# Side-chain changes in a minibinder against a CheW-like domain-containing protein

The target is a CheW-like domain-containing protein from Eubacteriales, possibly one domain of a longer chain. Its site combines the face of a helix with neighbouring strands and loops.

Target sequence: MELENITELLCIRGRNRNYAFEFSNIIEICPEMKISRIPCLPKYFTGVCNYKGMIVPVIHTGDMAEQSSDRNVIIICQYRNYQLGIEHWGAPYILSAEDSREIQRPENEPSVEIWTEKTILQAGDELYTVIDLEKTIRNLARYFQTEYLLLKN

Starting 83-residue minibinder: LKKVLRVYESASEDEKKEILSLLAKAQNEGSKNLTREAISYVTKVLKKVDPTITQAEILAFYILMYFLNMLENEKKEKKKLLN

Co-folded model of the target and the binder:
Amino acid sequence: MELENITELLCIRGRNRNYAFEFSNIIEICPEMKISRIPCLPKYFTGVCNYKGMIVPVIHTGDMAEQSSDRNVIIICQYRNYQLGIEHWGAPYILSAEDSREIQRPENEPSVEIWTEKTILQAGDELYTVIDLEKTIRNLARYFQTEYLLLKN
Amino acid sequence: LKKVLRVYESASEDEKKEILSLLAKAQNEGSKNLTREAISYVTKVLKKVDPTITQAEILAFYILMYFLNMLENEKKEKKKLLN
């Protein structure tokens, strides 16, 4: 029997669900990075961080863990030459795709348009929403384009 | 965000072109030096038009232009493939 798709995933635990990101999209996990918080940004935007001299937009999941005594991390993701930081309060962990299986979404759960699901994986008793980073970044860009056009008018 | 856009639109056409050029170059090359230069220039131009512009407003403008430039680059790539 041949394994067709062995990948590692970076996982975070939200309040209501687990999220997974393909490791090929992860550049770095940055603990204790300072975020320049920007009020008046759209929902889910925290602000920016300075990643190696680059100013990177930072977002959080709509299923946030509370800001507690836990350390925050910023997961620096990349698609092509576009970078995005994901703020998370808690410790990310690794899941091997060979310890999981793909399932169909048990449905009618609404999704936030910004966070685009690629697939659902099951590992043991846990379900993981695998995020489509490319589509998520594009949806963020289209959101800002729409805001720009509305503000000009 | 609306305030900073109005301030940007009030700058001269030459200043606006230079802002867009510097921001696009910084993003496309991924250079920290170009990023610092672009932010410095944007800050200079915008505060000349309205000295009450804050750093948060400048960074919000940067994020907006970051995503607009991404979409513009993808549009240009599609045109190249059609040619």

All structures and shifts in binding are computed, and none is confirmed by measurement. Target residues are labelled as such, and all others belong to the binder. Each trial modifies the running best, initially the starting design, and changes carry forward only where stated.

Trial 1. Leu71Met and Glu77Trp alter binder helix 4, where Leu71 touches target Ala141 and Gln145 and Glu77 forms a salt bridge with target Arg80. On this prediction, the pair would leave binding about the same. Met71 keeps only target Ala141 and Trp77 has no stable partner, suggesting that this salt bridge is dispensable.

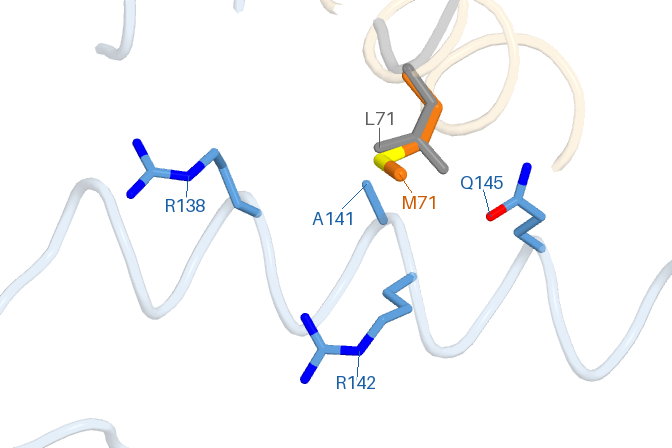
Leu71Met, with the old side chain gray, the new one orange, and target Arg138, Ala141, Arg142 and Gln145 blue. Dashes in these pictures mark polar contacts in a single prediction; the description keeps to bonds found in a majority of the models.

Trial 2. Leu1Phe and Leu5Lys replace leucines that meet target Leu151, with Leu5 also touching target Tyr148. Judged against the running best, they confer diminished predicted binding. Phe1 adds target Leu41, Pro42 and Phe144, and Lys5 hydrogen-bonds to the target backbone. Placing a positive charge against target Lys152 may outweigh these gains.

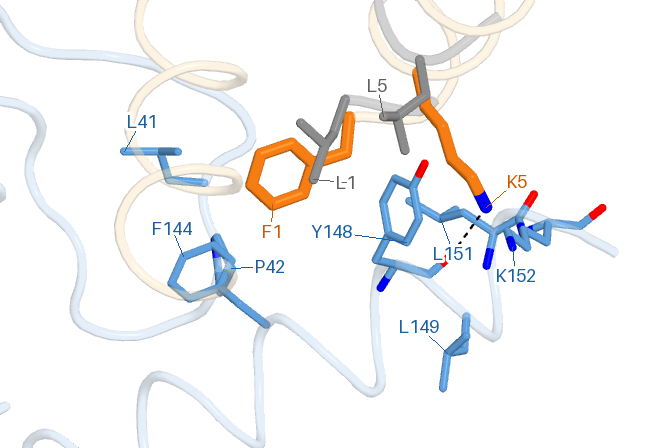
Leu1Phe and Leu5Lys with target Leu41, Phe144, Tyr148, Leu151 and Lys152.

Trial 3. Gly30Met and Ile63Val change a loop glycine that grazes target Met54 and a helix 4 residue against target Val48 and Phe144. Benchmarked against the running best, the variant ranks higher for predicted binding, and both changes are kept. Met30 reaches target Asn81 and Gln83, while Val63 meets target Leu41, Pro57 and Phe144. Either the added loop surface or an easier hydrophobic fit could be responsible.

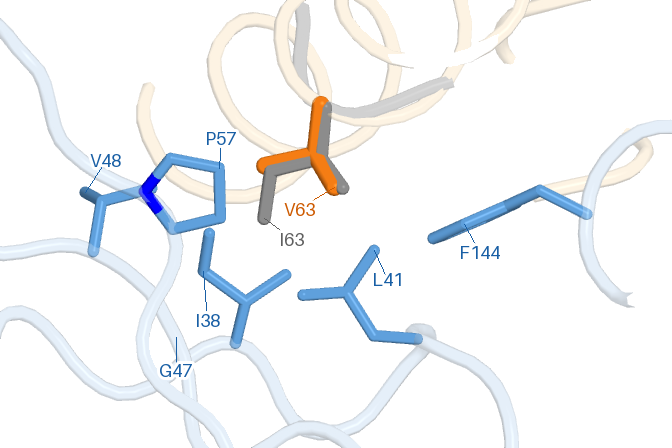
Ile63Val with target Leu41, Val48, Pro57 and Phe144.

Trial 4. Gln27Phe, in helix 2, and Ser31Asp, in the following loop, alter residues that only brush target Asn81 and Met54, respectively. As modelled, they would make binding little different. Phe27 bonds to target Asn81 through its backbone and Asp31 stays marginal, so neither side chain appears to contribute much.

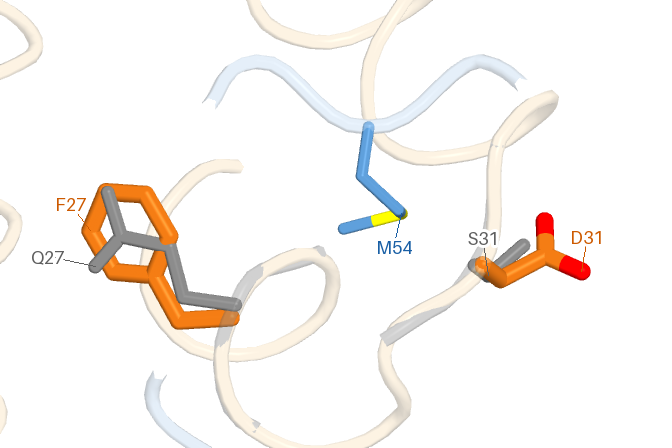
Gln27Phe and Ser31Asp with target Met54.

Trial 5. Thr35Asp changes a helix 3 contact with target Ile55, and Phe67Leu replaces a helix 4 ring lying among target Phe45, Pro57, Leu140, Ala141 and Phe144. Together they confer weaker predicted binding than the running best. Leu67 loses target Pro57 and Leu140, while Asp35 touches target Met54 and bonds to the backbone of target Ile55. An underfilled pocket and a charge beside nonpolar residues are both plausible costs.

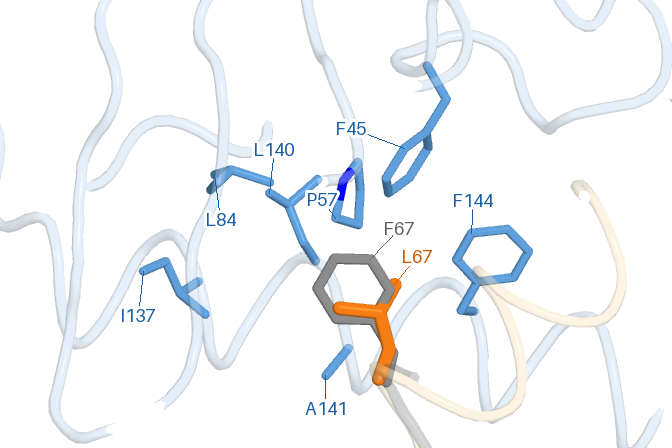
Phe67Leu with target Phe45, Pro57, Leu140, Ala141 and Phe144.

Trial 6. Asn69Arg and Glu74Leu replace, in helix 4, a glancing contact with target Tyr82 and a salt bridge to target Arg138. The variant ranks below the running best for computed binding. Arg69 finds no lasting partner, and Leu74 rests on target Arg138 without pairing its charge, which may contribute to the decline.

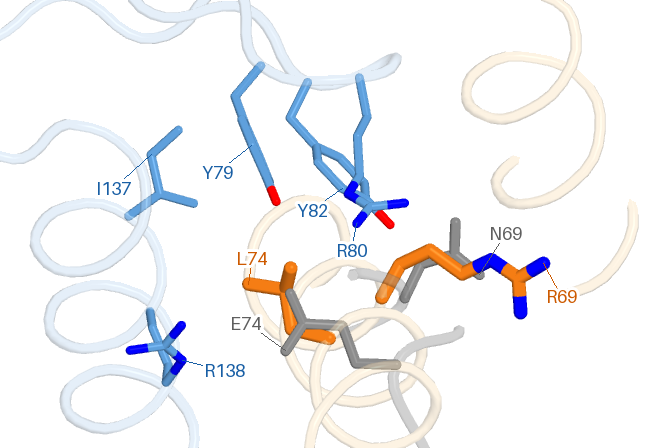
Asn69Arg and Glu74Leu with target Tyr82 and Arg138.

Trial 7. Leu68Phe and Leu71Phe enlarge helix 4 leucines, the first against target Gln145 and Tyr148, the second against target Ala141, Arg142 and Gln145. On this prediction, they would make binding weaker. The rings keep those partners except target Arg142, so the contacts explain little, although rigid rings may fit poorly between the helices.

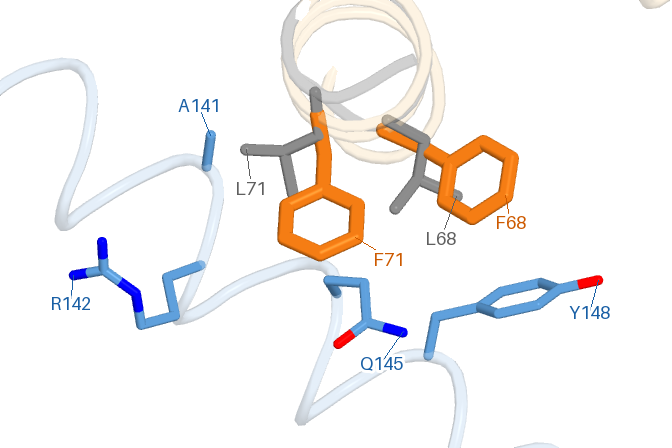
Leu68Phe and Leu71Phe with target Ala141, Arg142, Gln145 and Tyr148.

Trial 8. Met70Val shortens a helix 4 residue touching target Tyr79, Tyr82, Ile137 and Arg138. Judged against the running best, it confers improved predicted binding and is kept. Val70 sits against target Tyr82, Ile137 and Ala141, and Met30 now reaches target Gln78. The compact, less flexible side chain probably suits this hydrophobic patch.

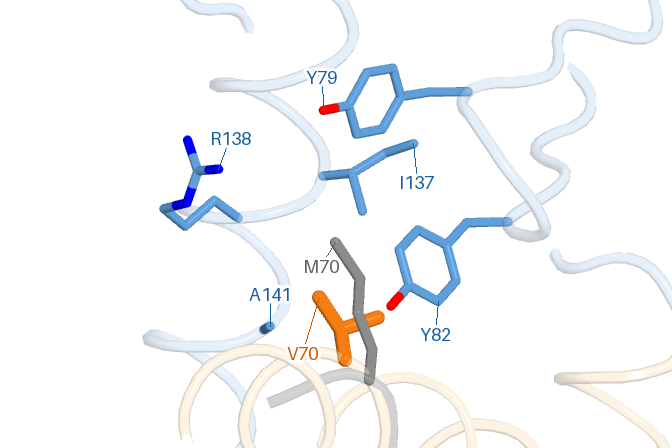
Met70Val with target Tyr79, Tyr82, Ile137, Arg138 and Ala141.

Trial 9. Thr35Trp and Glu77Tyr replace the partners of target Ile55 and Arg80, respectively. Benchmarked against the running best, the variant ranks far lower for predicted binding. Trp35 lies on target Met54 instead, and Tyr77 only skims target Arg80. Since the same salt bridge is lost harmlessly in trial 1, bulk at position 35 is the likelier cause.

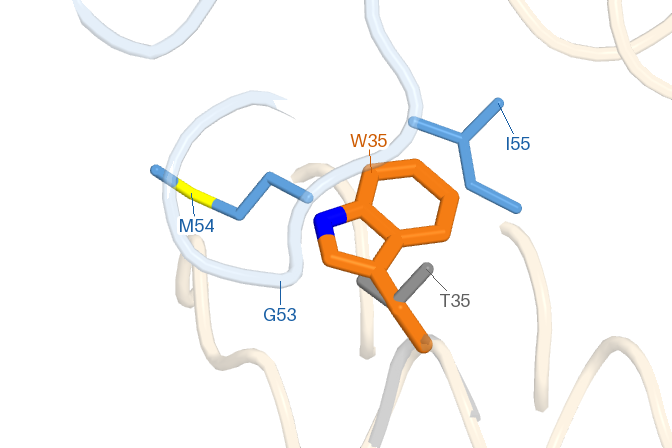
Thr35Trp with target Gly53, Met54 and Ile55.

Trial 10. Val70Met and Asn73Tyr alter helix 4, where Val70 meets target Tyr82, Ile137 and Ala141 and Asn73 hydrogen-bonds to target Tyr82. As computed, they would weaken binding. Met70 trades target Ala141 for target Arg138, and Tyr73 touches target Tyr82 without the hydrogen bond. Given trial 8, the methionine alone might account for this.

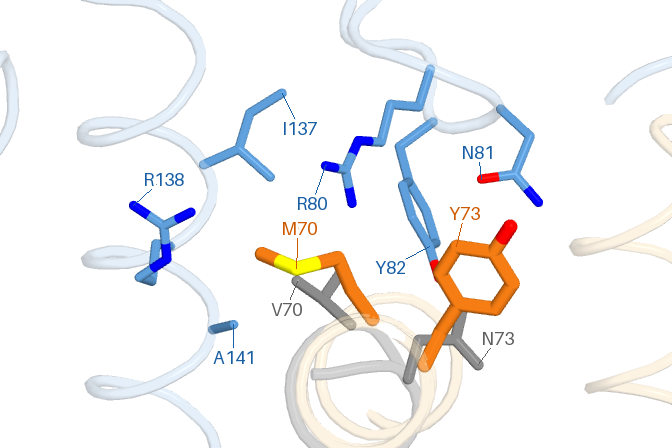
Val70Met and Asn73Tyr with target Tyr82, Ile137, Arg138 and Ala141.

Trial 11. Asn28Met, in helix 2, and Asn73Val replace residues hydrogen-bonded to target Asn81 and Tyr82, respectively. Relative to the running best, they confer diminished modelled binding. Met28 bonds to target Asn81 through its backbone, and Val73 hardly reaches target Tyr82. This polar edge seems to prefer the amide side chains.

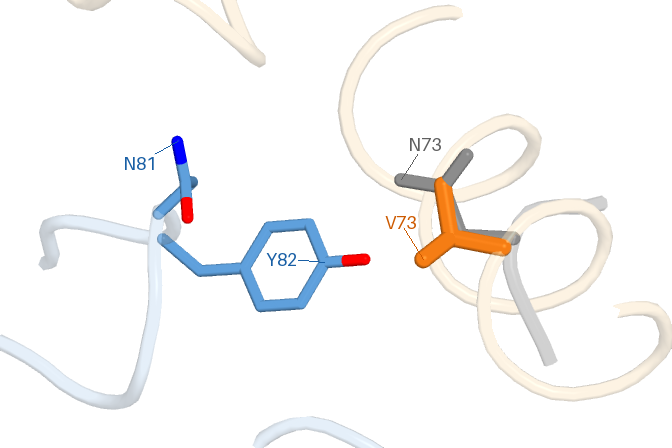
Asn73Val with target Asn81 and Tyr82.

Trial 12. Lys2Trp and Glu74Gln change a helix 1 contact with target Leu151 and the salt bridge to target Arg138. The variant ranks about equally with the running best for predicted binding. Both residues keep their partners, without the charge pairing. With trial 6, this hints that polarity matters more than charge at position 74.

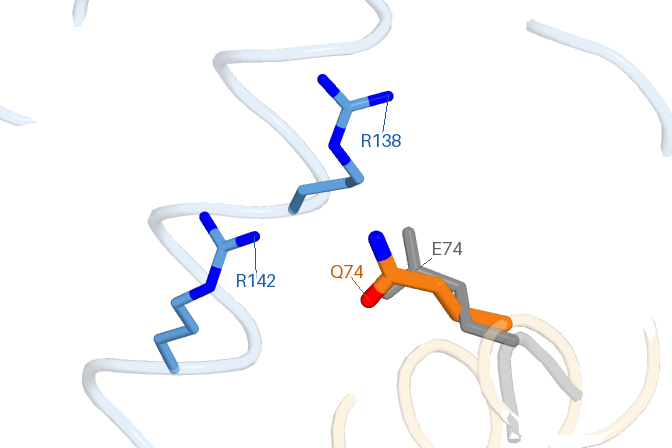
Glu74Gln with target Arg138 and Arg142.

Trial 13. Tyr62Met and Leu64Phe alter helix 4, where Tyr62 lies on target Ile55 and hydrogen-bonds to its backbone, and Leu64 touches target Phe144 and Tyr148. On this prediction, they would make binding much weaker. Met62 holds no stable contact. Phe64 keeps its partners, but Leu1, Lys2 and Leu5 lose contacts, so the missing tyrosine, crowding by the new ring, or both may be responsible.

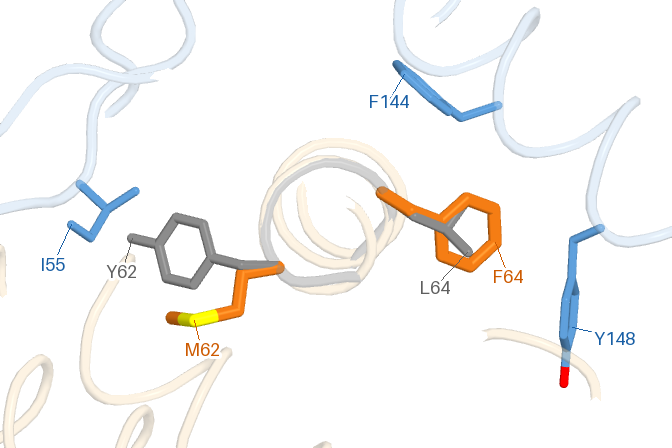
Tyr62Met and Leu64Phe with target Ile55, Phe144 and Tyr148.

Trial 14. Gln27Asn shortens a residue meeting target Asn81 and Tyr82, and Leu71Asp changes one against target Ala141, Arg142 and Gln145. Judged against the running best, they confer diminished predicted binding. Asn27 retains only its backbone bond to target Asn81, and Asp71 touches only target Ala141. Lost packing and a partly buried charge are likely penalties.

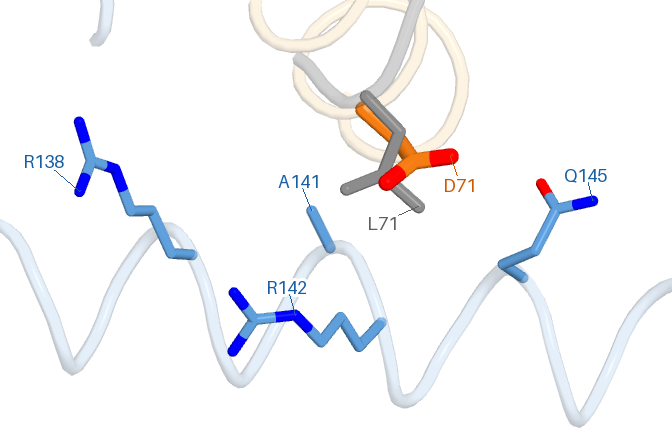
Leu71Asp with target Ala141, Arg142 and Gln145.

Trial 15. Leu5Val and Lys32Pro replace a helix 1 residue against target Tyr148 and Leu151 and a helix 3 residue against target Gly53. Benchmarked against the running best, the variant ranks higher for computed binding, and both changes are kept. The old partners remain, Val5 and Glu9 gain target Lys152, and Pro32 gains target Met54. Proline may also stiffen the start of its helix, but neither change is tested alone.

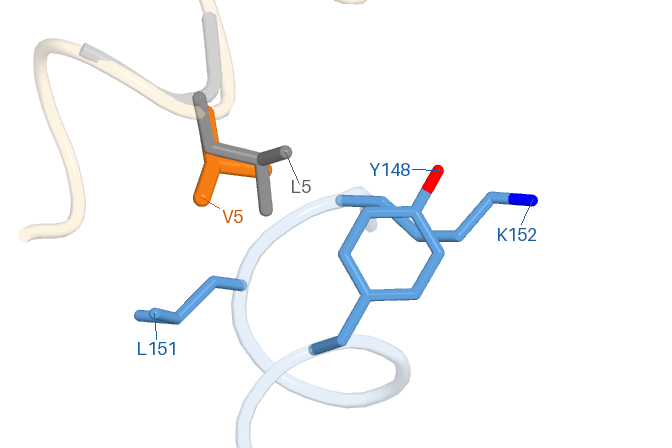
Leu5Val with target Tyr148, Leu151 and Lys152.

Trial 16. Thr35Tyr enlarges the residue on target Ile55, and Leu68Val shortens the one on target Gln145 and Tyr148. As modelled, they would make binding weaker. Tyr35 spans target Met54 and Ile55, Pro32 loses target Met54, and Val68 scarcely reaches the target helix. The tyrosine may be too large, or the valine too short.

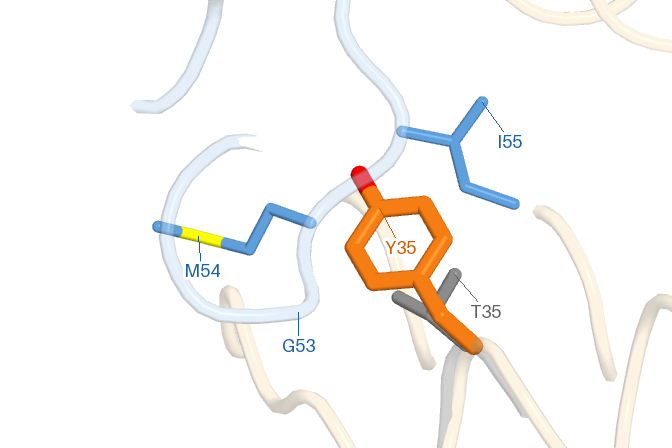
Thr35Tyr with target Gly53, Met54 and Ile55.

Trial 17. Lys2Glu reverses the charge of a residue touching target Leu151. Against the running best, it confers essentially no change in predicted binding. Glu2 keeps the contact, as tryptophan does in trial 12, suggesting a tolerant position.

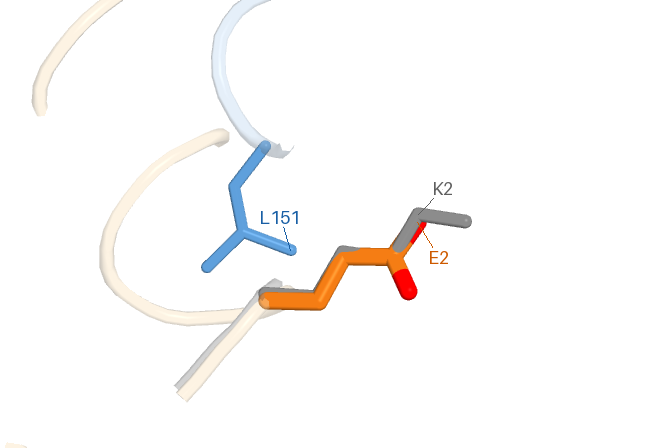
Lys2Glu with target Leu151.

The overall best is the trial 15 design, which carries Leu5Val, Gly30Met, Lys32Pro, Ile63Val and Met70Val. It ranks far above the start for predicted binding, and its interface is modelled with confidence.

Final sequence: LKKVVRVYESASEDEKKEILSLLAKAQNEMSPNLTREAISYVTKVLKKVDPTITQAEILAFYVLMYFLNVLENEKKEKKKLLN

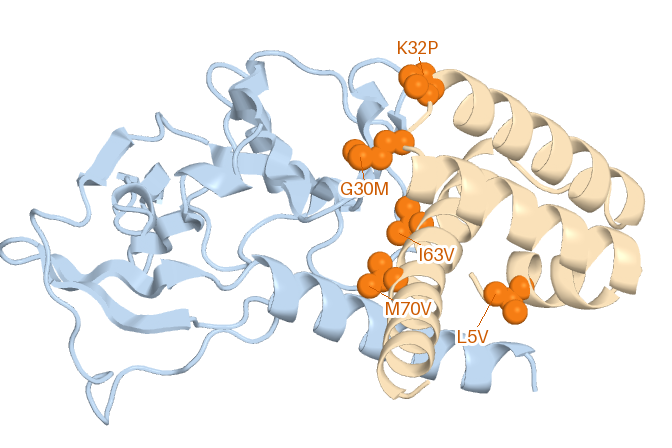
The final complex, with the target pale blue, the binder pale orange and side chains that differ from the start as orange spheres.

The predictions favor a binder whose helix 4 carries the interface with closely sized hydrophobic residues: Phe67 in the pocket around target Pro57 and Phe144, Tyr62 bonded to the backbone of target Ile55, valines at 63 and 70, and leucines at 64, 68 and 71 along the target helix. Around this core they favor a small threonine at 35, hydrogen-bonding asparagines at 28 and 73, and a polar residue at 74, together with Val5, Met30 and Pro32. Only the benefit of Val70 is isolated, and the other preferences are inferred from paired changes. Positions 2 and 77 appear permissive. The predictions argue against bulk or negative charge at 35, aromatic rings in place of the helix 4 leucines at 64, 68 and 71, smaller residues at 62, 67 and 68, and lysine at 5 or aspartate at 71.